Designing a minibinder against a nucleoside phosphorylase

The starting design is a 91-residue minibinder set against the strands and loops of pyrimidine/purine nucleoside phosphorylase from Hydrogenovibrio crunogenus.

Target: MSQFENVTVVKAANVYYDGKVSSRTVLFADGSKKTLGLLLPGEYEFGTEAAEIMEMLAGDVDVLLPGETKWQSLSAGESFNVPANSKFGINVKTVADYCCSYID

Starting design: GPAPPRIVPVPSMESPREPRGYRIIDLRTGKEYFQALSEAERLARESRSPEVRRLYAEFLRLMEEYQRRGSLSEADERRLLELLRELEAAQ

Co-folded model of the target and the binder:
């Protein structure tokens, strides 16, 4: 049972793909941020500005990373990294929950 | 005639609701390019290469026109692919 303590939560939701993906931004005292999000089943593509660490908290997904031709399956407890200025595909098989960290 | 490029706006998990980058596919060859807008803006200002600065400025102009009109002319489509190839070679 992980949790964040003493953080700022941005009230406005981040909404993508007509509401099939949504998240909230969490701001930390050290100036870093994360997003906590939910993905409904479906296929999505996301770009990166900063590099990202995507931690899966629930659900089953397949991920296609930049430069790869093979999808890899992940579920709760697993994570993947995406380079800055890049993109990834994600195929969400069951409702998925994630924490995304942004690396400066 | 040549197939037009496929231009796909891509949302960013960091900054939602509007495209923060584009995936551009040369349908003739299958080659794909991805460009984050914030990086293109940075390099148009800050690259040490005047040529790279000019190419990114042109990329941003084309993407602004695409955002406004939903399409590009045939000449601009060809230029977009040429410019992406030039950028790839320059980096």
């Amino acid at each position: 049972m992980s949790q964040f303590e003493n953080v700022t939560v941005v009230k406005a939701a981040n909404v993508y793909y007509d509401g099939k993906v949504s998240s909230r931004t969490v701001l930390f005292a050290d100036g870093s941020k994360k997003t906590l999000g939910l993905l409904l089943p479906g296929e999505y593509e996301f770009g990166t500005e900063a590099a990202e660490i995507m931690e899966m908290l629930a659900g089953d997904v397949d991920v296609l990373l930049p430069g790869e031709t093979k999808w890899q399956s992940l579920s709760a407890g697993e994570s993947f990294n995406v380079p800055a200025n890049s993109k990834f595909g994600i195929n969400v098989k069951t409702v998925a929950d994630y924490c995304c960290s942004y690396i400066d | 005639g040549p197939a037009p490029p496929r231009i796909v706006p891509v949302p960013s998990m960091e900054s939602p609701r509007e495209p923060r980058g584009y995936r551009i596919i040369d349908l003739r060859t299958g080659k794909e390019y991805f460009q984050a807008l914030s990086e293109a803006e940075r390099l148009a200002r800050e690259s040490r290469s005047p040529e790279v600065r000019r190419l990114y400025a042109e990329f941003l102009r084309l993407m602004e026109e695409y955002q406004r009109r939903g399409s590009l002319s045939e000449a601009d489509e060809r230029r977009l692919l040429e410019l992406l190839r030039e950028l790839e070679a320059a980096q």

Binder V10 and P11 lie against target F46, and P11 makes a backbone hydrogen bond with target G47. Further along the same binder loop, M13 nestles among target F46, M54, F88 and Y98. From the binder's strands, R23 pairs with target E45, and F34 covers target N85, S86 and K87. All structures here are predicted, and every effect on binding comes from a computed interface score rather than an experiment.

Each trial mutates the parent, the best binder so far.

1. R20→A shortens an arginine in the binder's second strand that forms a salt bridge with target E49. The mutant is far superior by the score and becomes the parent. Alanine rests against target G47, suggesting that a close fit to this glycine is worth more than a flexible ion pair.

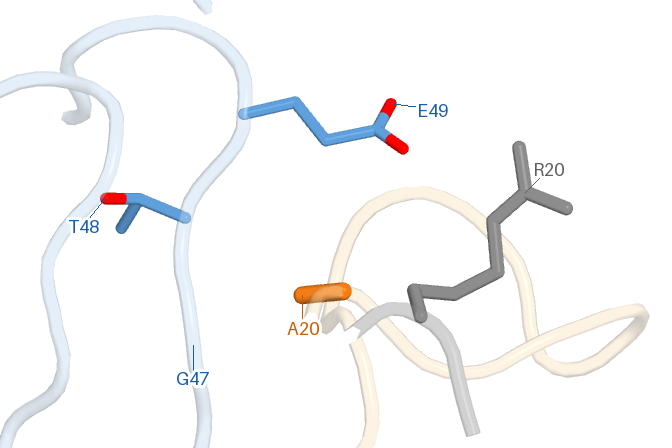
R20→A near target G47, T48 and E49, with the old side chain gray, the new one orange and target residues blue. Each close-up shows one of several predicted models, with close polar atoms joined by dashes; the text goes by what most predictions agree on, which may be fewer bonds.

2. S12→F, E14→R and P16→Q alter the binder's interface loop. S12 hydrogen-bonds through backbone to target Y16, E14 touches target Y102 and pairs with K33, and P16 leans on target N14 and Y16. By the score the combination is far inferior, so the parent stays. No reliable pose emerges, leaving no contacts to show which mutation is responsible.

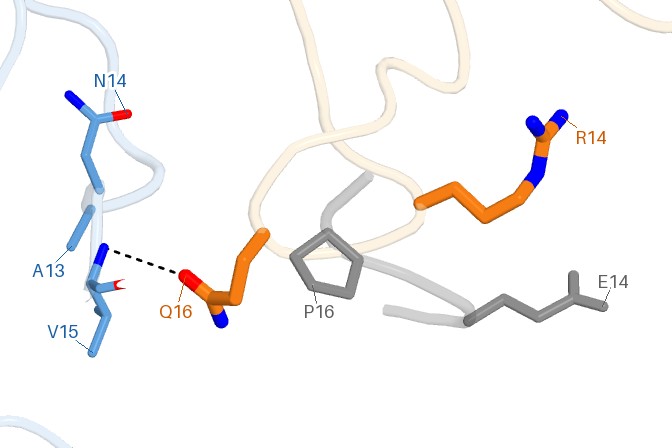
E14→R and P16→Q, with the old binder overlaid on the new pose, near target A13, N14 and V15.

3. E14→R comes with E64→A. Binder E14 pairs with target K33 but lies near the similarly charged target E49, while E64, in the second helix, has no lasting target contact. This design is superior by the score, and both mutations are kept. R14 forms a salt bridge with target D104 and a backbone hydrogen bond to Y102, and binder S12 gains a hydrogen bond to target E49. These gains plausibly outweigh repulsion from K33, though this trial alone cannot separate the mutations.

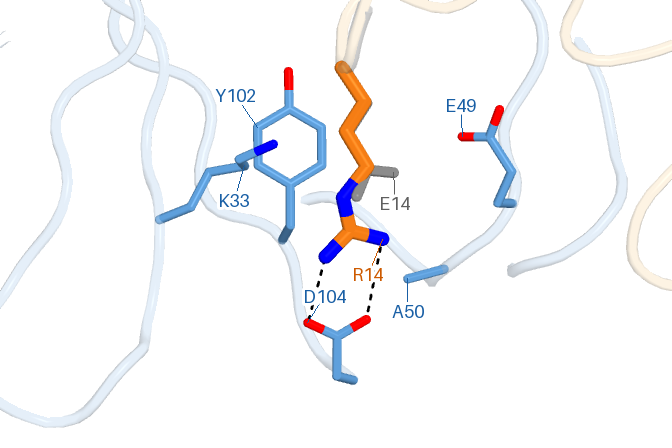
E14→R among target K33, E49, A50, Y102 and D104.

4. P5→V and L83→A change binder residues outside the interface, while R14→E replaces the partner of target D104. The result is slightly inferior by the score and is dropped. Glutamate recovers the bridge to target K33 but again sits near E49, which loses its bond to binder S12. That exchange may explain the dip.

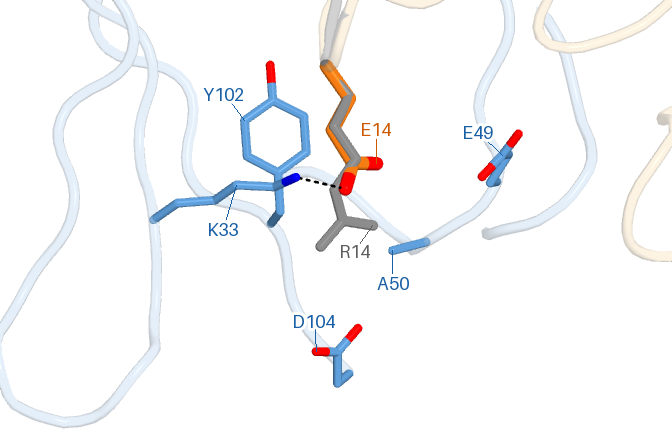
R14→E among target K33, E49, A50, Y102 and D104.

5. A3→G and S15→D affect binder loop residues: A3 has no regular target partner, and S15 only grazes target Y16. The score is essentially unchanged, and the parent stays. Aspartate also just brushes Y16. Binder R14 loses its backbone bond to target Y102, and binder S38 its contact with target E49, apparently at little cost.

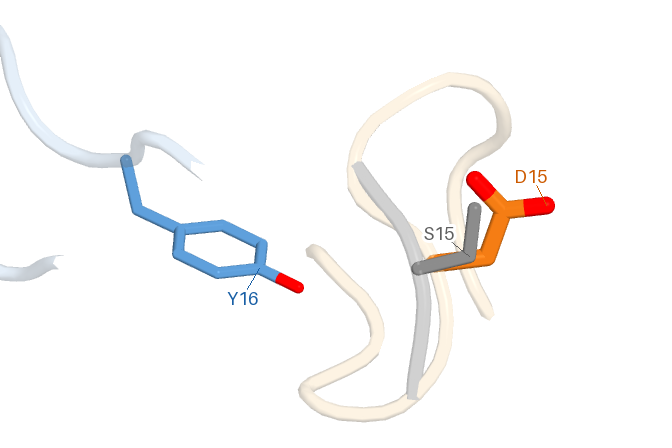
S15→D beside target Y16.

6. P11→M, S12→F and M13→K replace consecutive loop residues. P11 touches target Y16, Y17, F46 and G47, S12 bonds to target Y16 and E49, and M13 occupies the target's hydrophobic cluster. Far inferior by the score, the variant is discarded. It cannot be placed with confidence. Burying lysine's charge could be costly, but S12→F, shared with trial 2, and the loss of proline are also suspects.

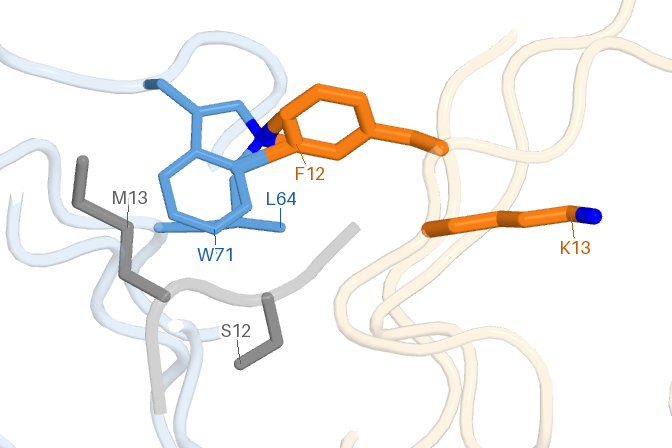
M13→K and S12→F, with the old binder overlaid on the new pose, near target L64 and W71.

7. A20→P replaces the alanine resting on target G47. The mutant is far inferior by the score, so alanine remains. Proline makes no persistent target contact, and binder P11, S12 and R14 lose interactions with target Y16, E49 and Y102, respectively. With its constrained backbone and missing amide hydrogen, proline probably distorts the strand and shifts the adjoining loop.

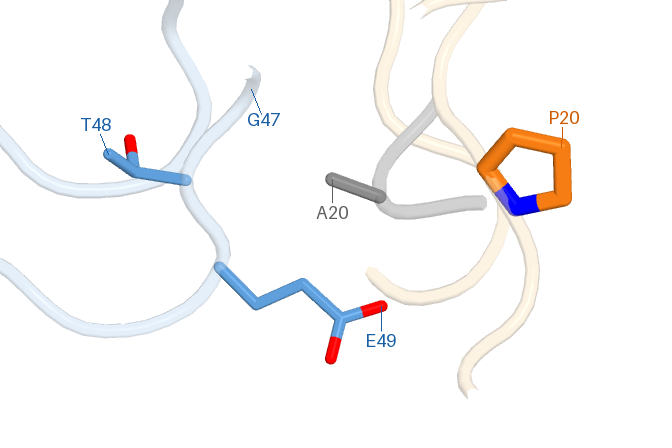
A20→P near target G47, T48 and E49.

8. R14→E, now alone, replaces the arginine touching target Y102 and D104. It is inferior by the score and is not kept. Glutamate pairs with target K33 and lies near E49, which again loses its bond to binder S12. This isolates position 14 and supports arginine as the source of the gain in trial 3, probably because it suits the acidic surroundings.

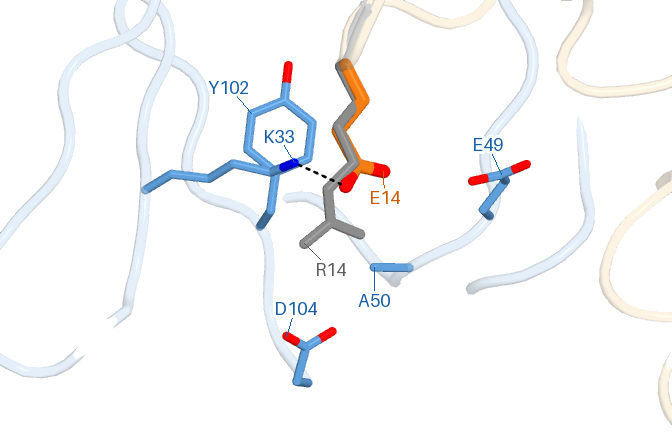
R14→E with target K33, E49, A50, Y102 and D104.

9. F34→Q puts an amide in the third strand, where a ring lies against target S86 and K87. By the score this is far inferior, and phenylalanine is retained. Glutamine touches and hydrogen-bonds to K87, but binder R23 loses its packing against target E45 and K87. The ring likely supports this whole patch in a way that a polar bond cannot.

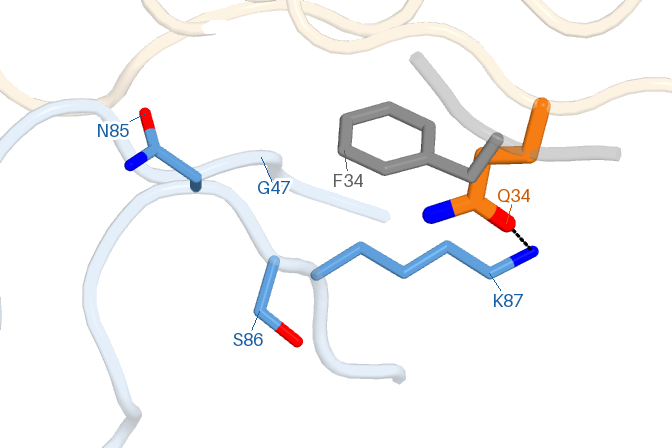
F34→Q near target G47, N85, S86 and K87.

10. R14→D, F34→W and A36→S come together. R14 bridges to target D104, F34 covers target S86 and K87, and A36 touches target N85. The trio is inferior by the score and is set aside. Tryptophan reaches target G47, and both it and serine hydrogen-bond to N85. Aspartate, like glutamate, trades D104 for target K33 and lies near E49. That may account for the decline, leaving the other mutations' merits unresolved.

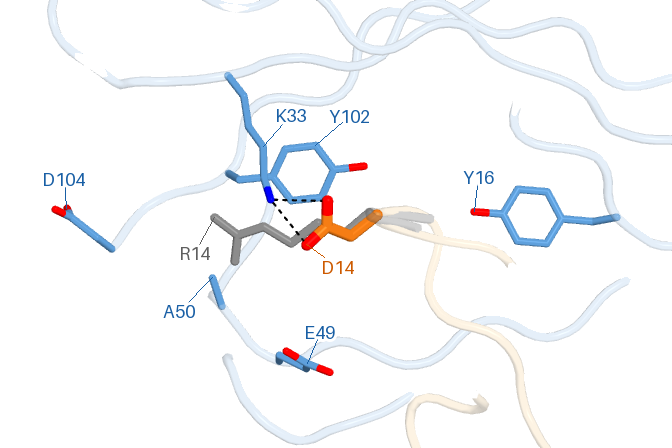
R14→D among target Y16, K33, E49, A50, Y102 and D104.

11. R17→E, I25→T and E77→Q fall in the binder's loop, second strand and third helix, at positions without sustained target contact. The design is slightly superior by the score and becomes the parent. The new residues also stay out of the interface, so contacts do not explain the gain.

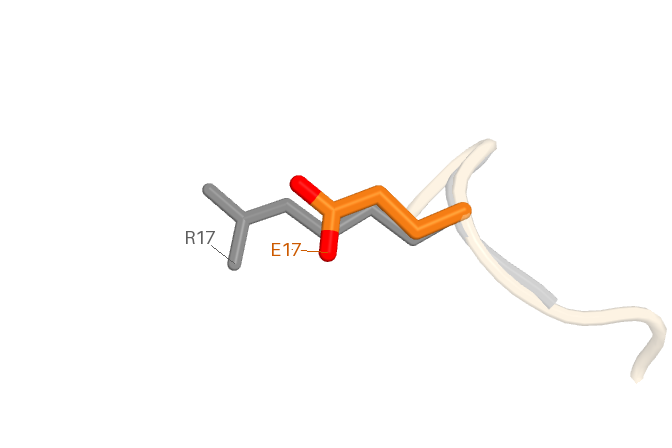
R17→E, with no target residue close enough to draw.

12. A3→G and S15→D return, joined by I24→A in the second strand. Only S15 engages the target, now through a backbone hydrogen bond to Y16. The variant is inferior by the score, and the parent stands. D15 merely grazes Y16, while binder R14 gains a salt bridge to target E49 and loses its backbone bond to Y102. Since the first two mutations are neutral together on an earlier parent, suspicion falls on I24→A, which may loosen the binder's fold.

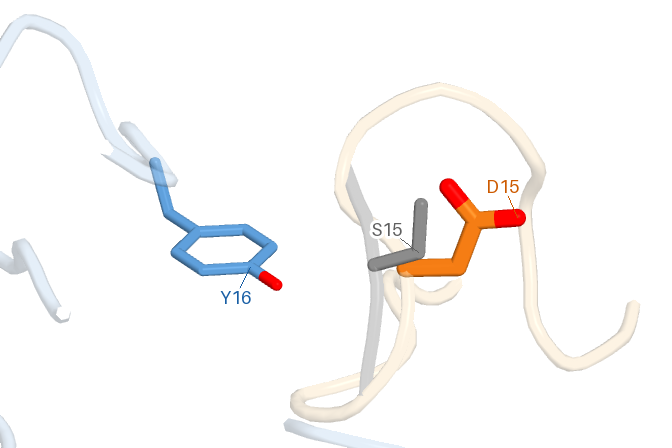
S15→D next to target Y16.

13. P16→T replaces the loop proline lying against target N14 and Y16. The two designs are about level by the score, and proline stays. Threonine preserves both contacts, although binder R14 loses its backbone bond to target Y102. The ring seems dispensable here.

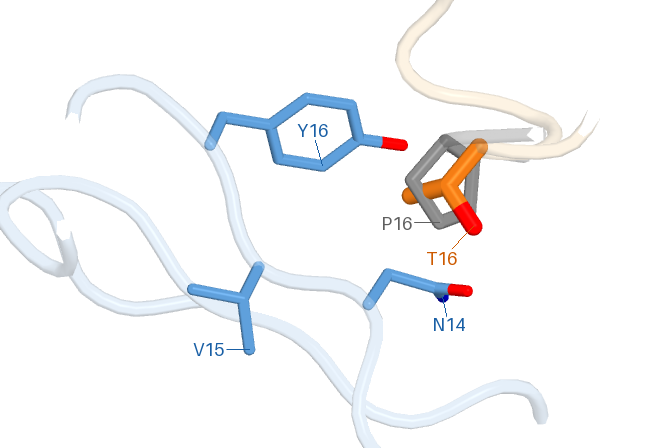
P16→T near target N14, V15 and Y16.

14. R14→I substitutes a branched hydrophobic side chain for the arginine touching target Y102 and D104. The mutant is inferior by the score, so arginine is retained. Isoleucine contacts target K33, T35 and Y102 and makes a backbone bond to Y16. This apparently cannot repay the loss of the D104 bridge and of the bond between binder S12 and target E49.

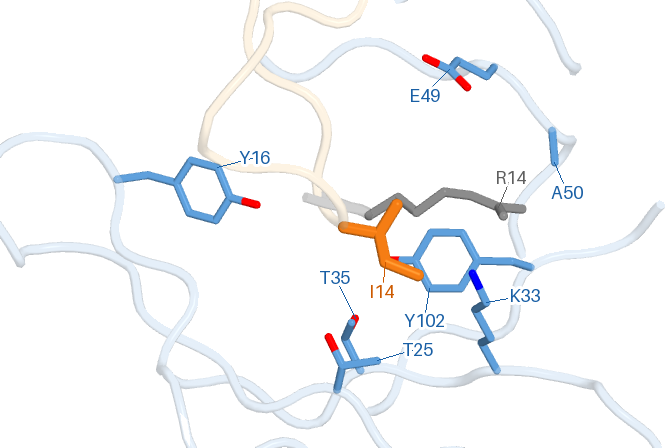
R14→I among target residues including Y16, K33, T35, E49 and Y102.

The best design comes from trial 11. It carries E14→R, R17→E, R20→A, I25→T, E64→A and E77→Q, has a confidently predicted interface, and is far superior to the start by the score.

Final design: GPAPPRIVPVPSMRSPEEPAGYRITDLRTGKEYFQALSEAERLARESRSPEVRRLYAEFLRLMAEYQRRGSLSEADQRRLLELLRELEAAQ

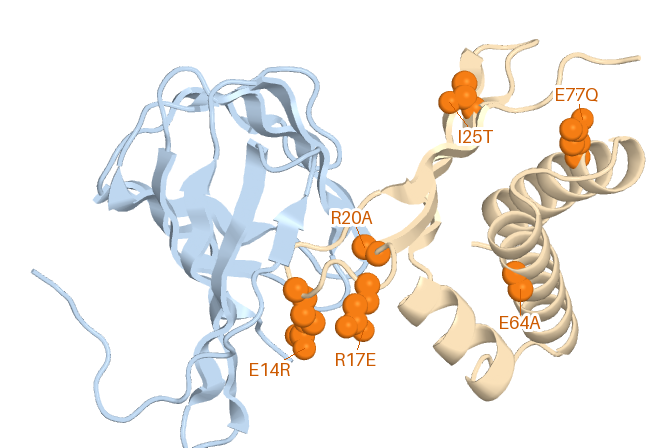
The final complex, with the target pale blue, the binder pale orange and side chains that differ from the start as orange spheres.

The predictions favor a binder that sets nonpolar V10, P11 and M13 around target F46 and keeps S12 bonded to target Y16 and E49, although none of these binder positions is tested alone. They favor small alanine at binder position 20, against target G47, and arginine at 14, reaching target D104. Aromatic F34 appears to hold the patch at target S86 and K87, beside binder R23 and E32, which pair with target E45 and K87. Binder position 16 accepts proline or threonine. For predicted binding, avoid arginine or proline at 20, acidic residues or isoleucine at 14, glutamine at 34, and combined loop changes that include a bulky residue at 12.